Side-chain replacements in a minibinder against FliW

The target was the flagellar assembly factor FliW from Paenibacillus.

Target sequence: MLTQFNNMQISFQGNILGFEDLDIFQLESINDTPFAYLNSIENPEISFLTTTPFHWYKEYTLTLDQQAKRKLELEREEDVLVLNIVTLKEDLELSTINLLAPLLINIKHQSGIQYVFHEQTLYRTNHPLMKNTNKESQGD

Starting binder sequence: PSRVLREFINELKRLNPKAADAIVRFIPGGEPIAEAMEKAGISPEELMETLKEGLKKFKNSEEIKALLLYVIATIYNQ

Modelled complex:
């Protein structure tokens, strides 16, 4: 769960796509769920709902290139926290996770980037969070 | 627990006290969802029905929506 990271401030230095003028986000864990907000300190109207992707997609894999490792100042892979942006839908069962562009956080240095897969990946921006449910199989 | 979570739990208590008990055992109590439901004396179907009903008053809360998504998905995974 994400409670151990609650209130952590992370410097993204403009490395979140579309929000290049924002630097510092504060992590706000949502109880003992795999969800957390990343709330912009500079613009309180900007907040991202995020989750740990490995909770939903056990096979999700991430191999960091040298550029990403340098931007994060990453020395060990176990120092990285991976969060992916969630889009909640009115029908919660249709809610999605962006597996194409995870947020990577060095928990030791409290620095982050948004990493975008850009070669031969099947990951997309809109993977369902609720796959293999009984509702999907029966249409109830 | 957050203020909105406390309000949601109170709404669950009004609808079905067993559902509220199961949710408190699971979040923040940390008990596995199957054990929480068993101890509360509520079936998965009854819990989900109550959660969907309770959500109607909290449809504008992303926190409650995220919590419900987590609970429902966890129930389906057992």

All structures and binding effects described here were predicted by a model, and none was measured experimentally.

1. Replacing binder Leu69, in helix 5, with Tyr gave a variant that ranked lower than the starting design, which remained the incumbent. The leucine had nestled among target Phe35, Ser95, Leu129 and Met130, whereas the tyrosine variant could not be placed reliably. A bulky ring with a polar tip probably suited this largely hydrophobic site poorly.

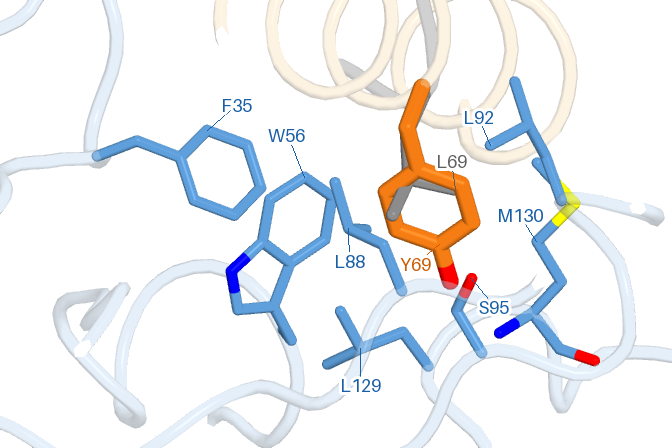
Leu69 to Tyr near target Phe35, Ser95, Leu129 and Met130, with the old side chain gray, the new one orange and target residues blue. Dashes in these pictures mark polar contacts in a single prediction; the text goes by what most predictions agree on, which may be fewer bonds.

2. Pro1 to Ala, at the binder's N-terminus, left predicted affinity about the same and was not kept. Either residue only grazed target Asn31.

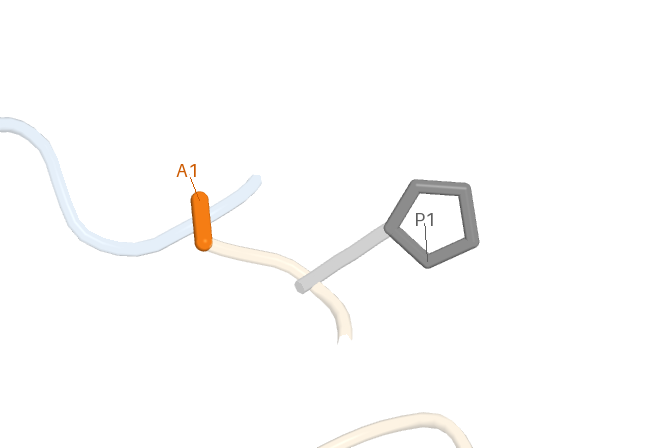
Pro1 to Ala, with the old binder laid onto the new pose and no target residue close enough to draw.

3. The variant carrying Asn10 to Glu, in binder helix 1, scored level with the incumbent and was set aside. Neither side chain made lasting contact with FliW, so the added charge presumably had little to act on.

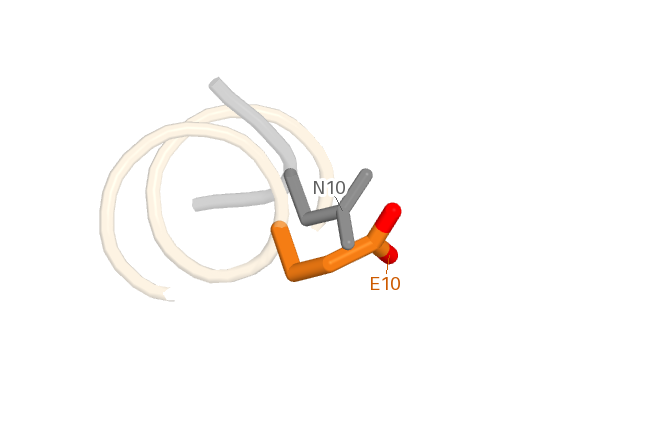
Asn10 to Glu, with no target residue near enough to show.

4. Pro28 to Asp in a binder loop, combined with Tyr70 to Thr in helix 5, scored below the incumbent. Pro28 had merely brushed target Asp32, but Tyr70 had lain against target Thr33, Pro34, Phe35 and His55. The variant had no dependable binding pose. Loss of the aromatic ring was a plausible cause, although the two replacements were not separated.

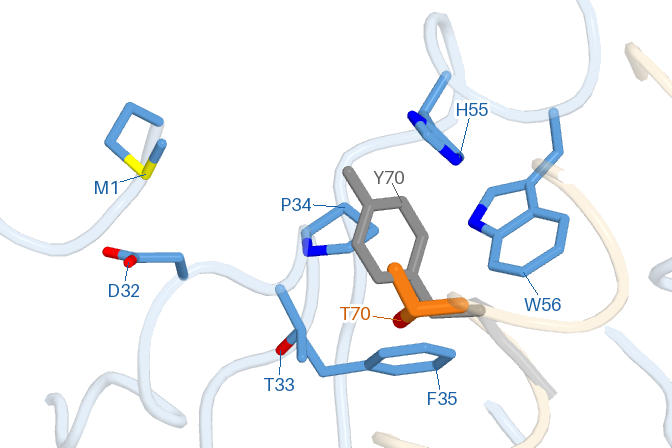
Tyr70 to Thr beside target Thr33, Pro34, Phe35, His55 and Trp56.

5. With Glu62 to Lys, in binder helix 5, the modelled interaction became much stronger, and this variant became the incumbent. The glutamate had simply rested against target Leu88. The lysine lay along target Tyr37, made a backbone hydrogen bond with it, and also hydrogen-bonded to target Asn39 and Ser47. Lysine's long aliphatic stem and terminal hydrogen-bond donor appeared to suit this mixed aromatic and polar surface, and its charge may have been welcome near target Glu28. Other contacts along the helix shifted, with binder Asn77 gaining a hydrogen bond to the backbone of target Lys131.

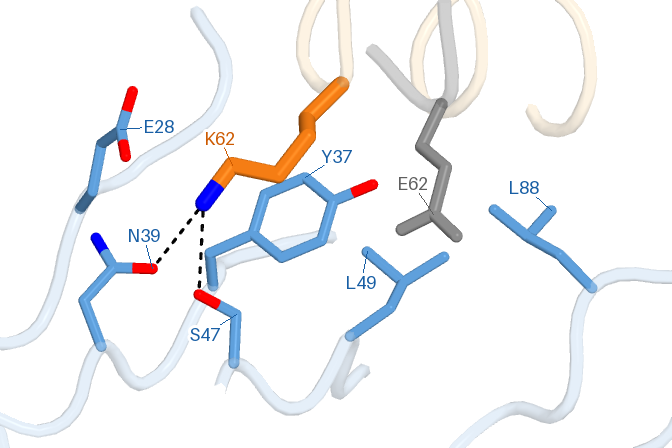
Glu62 to Lys among target Glu28, Tyr37, Asn39, Ser47 and Leu88.

6. Binder Leu69 to Ser ranked far lower than the new incumbent. Leucine had spanned target Phe35, Leu88, Leu92, Ser95 and Leu129, of which serine reached only Phe35. The small polar side chain probably left a hydrophobic hollow unfilled.

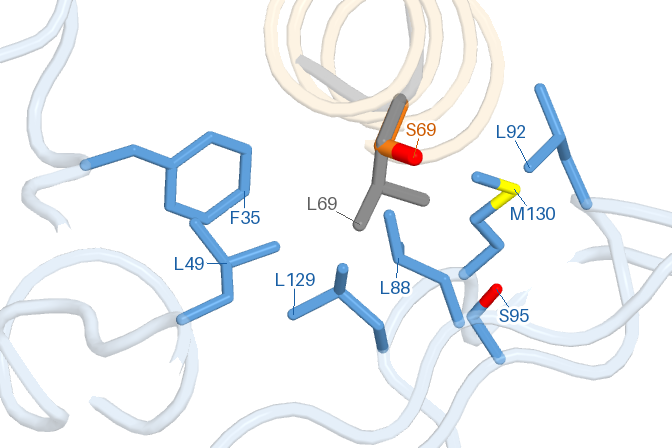
Leu69 to Ser amid target Phe35, Leu88, Leu92, Ser95 and Leu129.

7. Ile23 to Phe in binder helix 2 and Leu67 to Lys in helix 5 together raised predicted affinity, and both were carried forward. Position 23 had no persistent target contact in either form, while Lys67 settled against target Ile30 and Thr33, which leucine had only skimmed. Binder Lys62 gained a salt bridge with target Glu28, although binder Glu63 lost its hydrogen bond to target Asn31. Closer packing and the salt bridge may have outweighed the losses, but neither replacement could be credited alone.

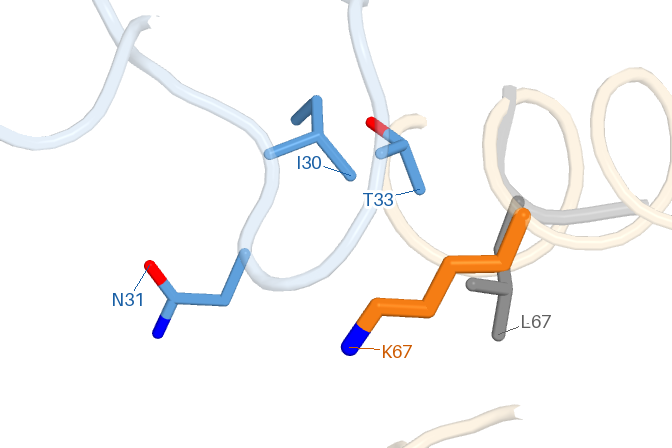
Leu67 to Lys next to target Ile30, Asn31 and Thr33.

8. Changing binder Lys62 to Ile weakened the modelled interaction. Isoleucine touched target Tyr37 and Leu88, but the salt bridge to Glu28 and the hydrogen bonds to Tyr37 and Asn39 disappeared. Since both glutamate and isoleucine ranked below lysine, the site seemed to reward a positively charged donor over packing alone, and Lys62 stayed.

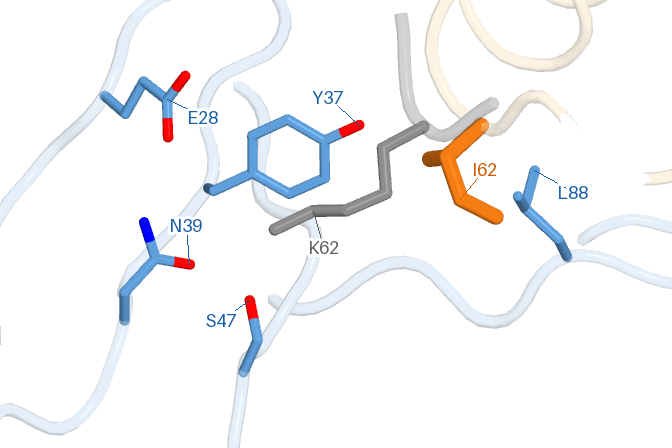
Lys62 to Ile with target Glu28, Tyr37, Asn39, Ser47 and Leu88.

9. A variant combining Tyr70 to Asn and Ala73 to Leu, both in binder helix 5, scored far below the incumbent. Asn70 kept target Thr33 and Phe35 but gave up Pro34, His55 and Trp56. Leu73 added target Leu129 to alanine's contacts with Trp56 and Met130. The cost could have come from the missing ring, from crowding at position 73, or from both.

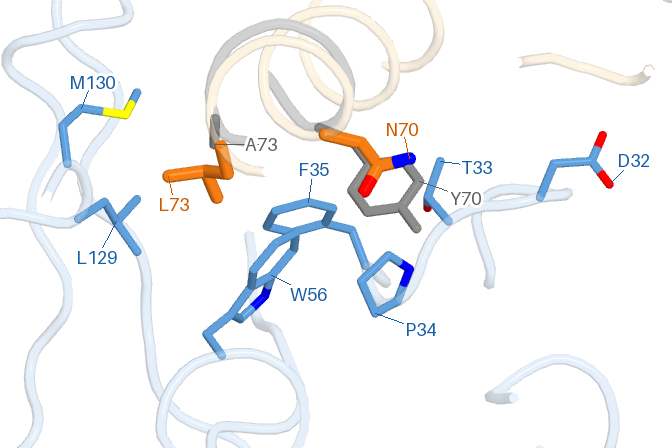
Tyr70 to Asn and Ala73 to Leu near target Thr33, Pro34, Phe35, Trp56, Leu129 and Met130.

10. Pro28 to Asn in the binder ranked about equal to the incumbent and was not adopted. Both residues made only glancing contact with target Asp32. Elsewhere, binder Ala73 reached target Leu129 and binder Lys62 lost its backbone hydrogen bond to target Tyr37, with no evident net effect.

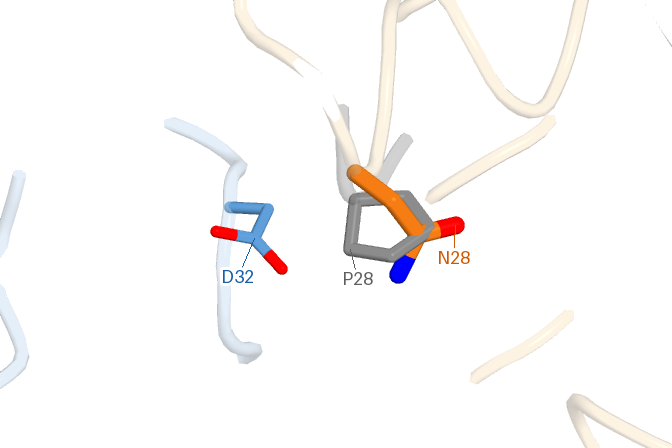
Pro28 to Asn beside target Asp32.

11. When binder Leu69 to Phe was paired with Tyr70 to Ala, predicted affinity was much lower. Phe69 kept leucine's contacts and extended to target Val86, Leu92, Ser95 and Met130, while Ala70 retained only target Thr33 and Phe35. Binder Lys62 also lost its links to target Glu28 and Asn39. A ring at position 69 apparently could not stand in for one at position 70, though the pairing left each replacement's share unresolved.

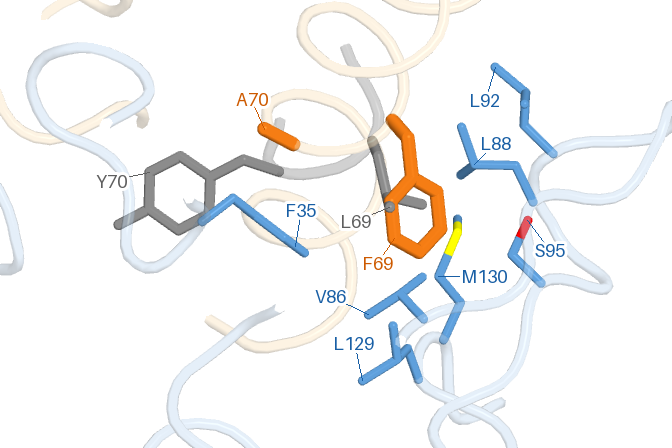
Leu69 to Phe and Tyr70 to Ala with target Phe35, Val86, Leu88, Leu92, Leu129 and Met130.

12. Ala66 to Phe with Tyr76 to Leu, both in binder helix 5, made the modelled interaction far weaker. Alanine had sat against target Ile30 and Phe35; phenylalanine kept Ile30 but exchanged Phe35 for Tyr37, Leu49 and Leu88. One helical turn away, binder Lys62 lost its polar bonds to target Glu28, Tyr37 and Asn39, perhaps displaced by the ring. Leu76 still touched target Glu93 but lacked tyrosine's hydrogen bond to it and its contact with Met130. Either replacement could have been costly.

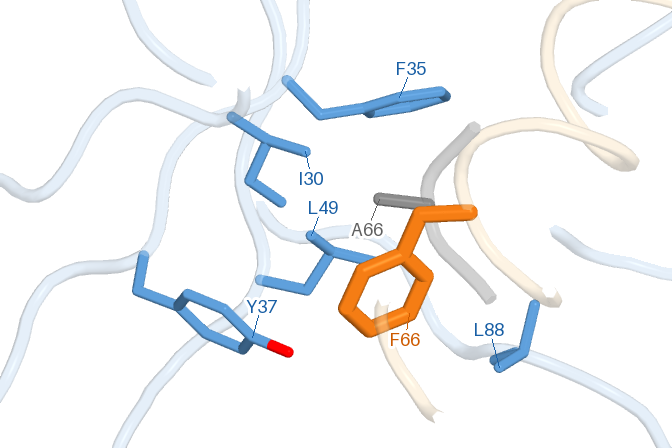
Ala66 to Phe among target Ile30, Phe35, Tyr37, Leu49 and Leu88.

13. Leu68 to Val, in binder helix 5, scored above the incumbent and took its place. Both side chains lay at the margin of the interface, only just reaching target Leu92, so the contacts did not explain the gain.

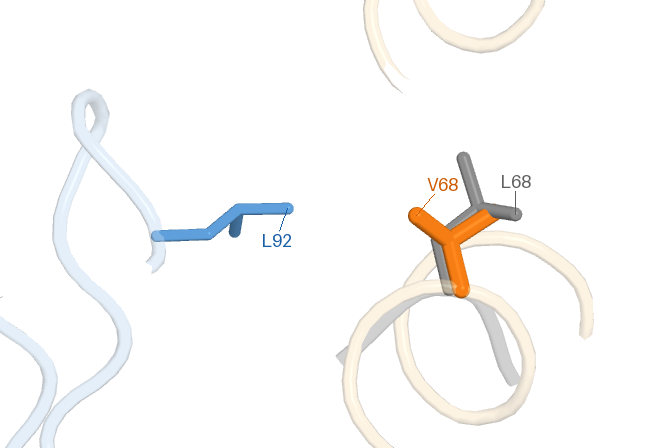
Leu68 to Val near target Leu92.

14. Predicted affinity fell sharply with binder Ala73 to Tyr. Tyrosine met the same target residues as alanine, Trp56 and Met130, while binder Lys65 lost contact with target Leu88 and binder Asn77 lost its hydrogen bond to the backbone of target Leu129. The large ring may have prevented the close approach of the helix that a methyl group allowed.

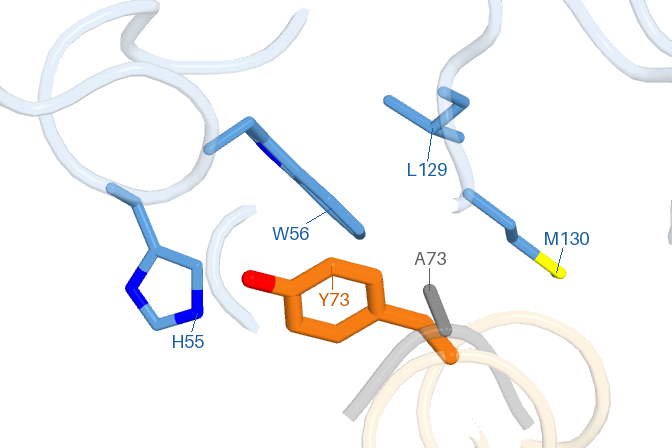
Ala73 to Tyr against target His55, Trp56, Leu129 and Met130.

15. Binder Leu69 to Phe, this time alone, ranked lower than the incumbent. The ring added target Val86, Leu92, Ser95 and Met130 to leucine's partners, but binder Lys65 parted from target Leu88 and binder Ala66 from target Phe35. Taken with the tyrosine and serine variants, this suggested a pocket sized for leucine, where extra bulk gained contacts at its neighbours' expense. The drop was smaller than in variant 11, hinting that removal of Tyr70 had contributed there.

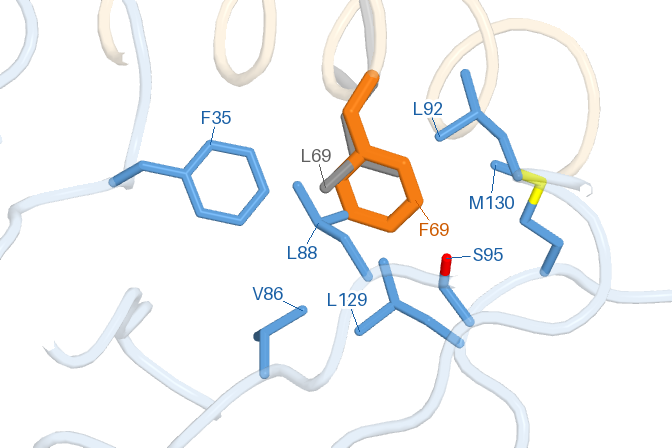
Leu69 to Phe surrounded by target Phe35, Val86, Leu88, Leu92, Ser95, Leu129 and Met130.

16. Glu45 to Asp, in binder helix 4, left the modelled interaction essentially unchanged, and the incumbent stood. The replacement preserved the charge at a position that had no stable contact with the target before or after.

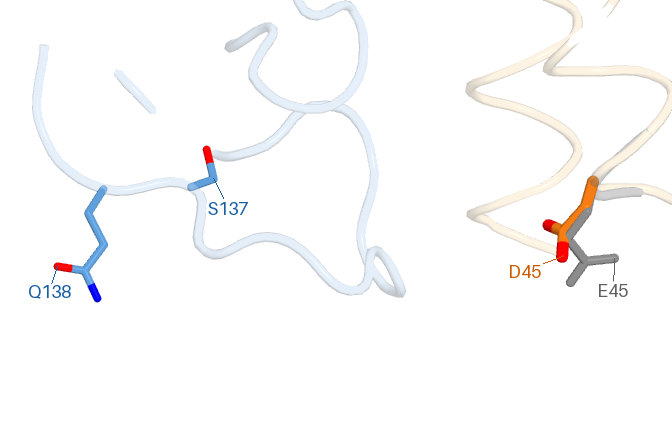
Glu45 to Asp with target Ser137 and Gln138.

17. Ala34 to Glu in binder helix 3, together with Lys65 to Leu in helix 5, scored on a par with the incumbent, and neither was retained. Position 34 did not steadily engage FliW in either form. Leu65 leaned on target Leu88 as lysine had, suggesting that an aliphatic surface was sufficient there. Binder Asn77 lost its packing against target Lys131 without apparent penalty.

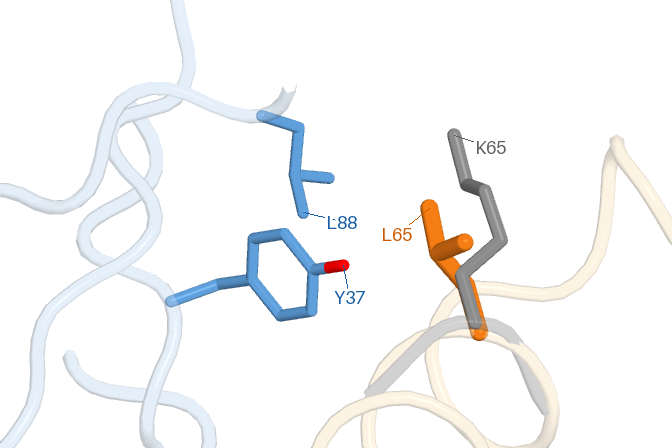
Lys65 to Leu beside target Tyr37 and Leu88.

18. The variant with binder Tyr70 to Val ranked far lower than the incumbent. Tyrosine had covered target Thr33, Pro34, Phe35, His55 and Trp56, whereas valine reached only Phe35. Binder Lys67, Tyr76 and Asn77 lost contacts as well. This single replacement isolated the importance of Tyr70: a short branched side chain probably could not match the broad face of the ring, in keeping with the paired variants carrying Thr, Asn or Ala there.

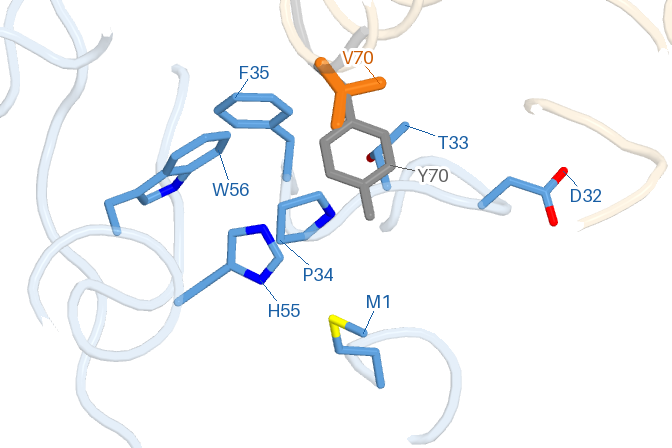
Tyr70 to Val facing target Thr33, Pro34, Phe35, His55 and Trp56.

The best design overall was variant 13, which carried Ile23 to Phe, Glu62 to Lys, Leu67 to Lys and Leu68 to Val. It ranked far higher than the starting design, and its interface was predicted with confidence.

Final binder sequence: PSRVLREFINELKRLNPKAADAFVRFIPGGEPIAEAMEKAGISPEELMETLKEGLKKFKNSKEIKAKVLYVIATIYNQ

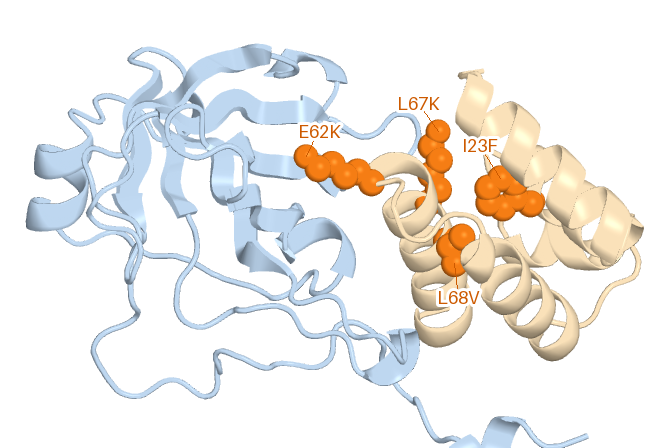
The final complex, with the target pale blue, the binder pale orange and the side chains that differ from the start as orange spheres.

The predictions favored a binder that laid helix 5 closely along FliW. At binder position 62 they preferred lysine, able to lie along target Tyr37 and bond with Glu28, Asn39 and Ser47. Position 69 called for a medium-sized hydrophobic side chain, leucine, against target Phe35, Leu88 and Leu129. Position 70 called for the broad ring of tyrosine across target Thr33, Pro34, Phe35, His55 and Trp56. Small alanine was favored at binder position 73 and, on the weaker evidence of a paired replacement, at 66.

Around this core, binder Lys52 and Tyr76 made polar bonds to target Glu93, and binder Asn77 to the target backbone at Leu129 and Lys131, though none was tested alone. Binder Phe23 and Lys67 were favored as a pair, and Val68 for no visible reason, while replacements at positions 1, 10 and 45 made little difference. The predictions argued against an acidic or purely hydrophobic residue at binder position 62, a small polar or aromatic one at 69, a short one at 70, and a bulky one at 73 or, possibly, 66.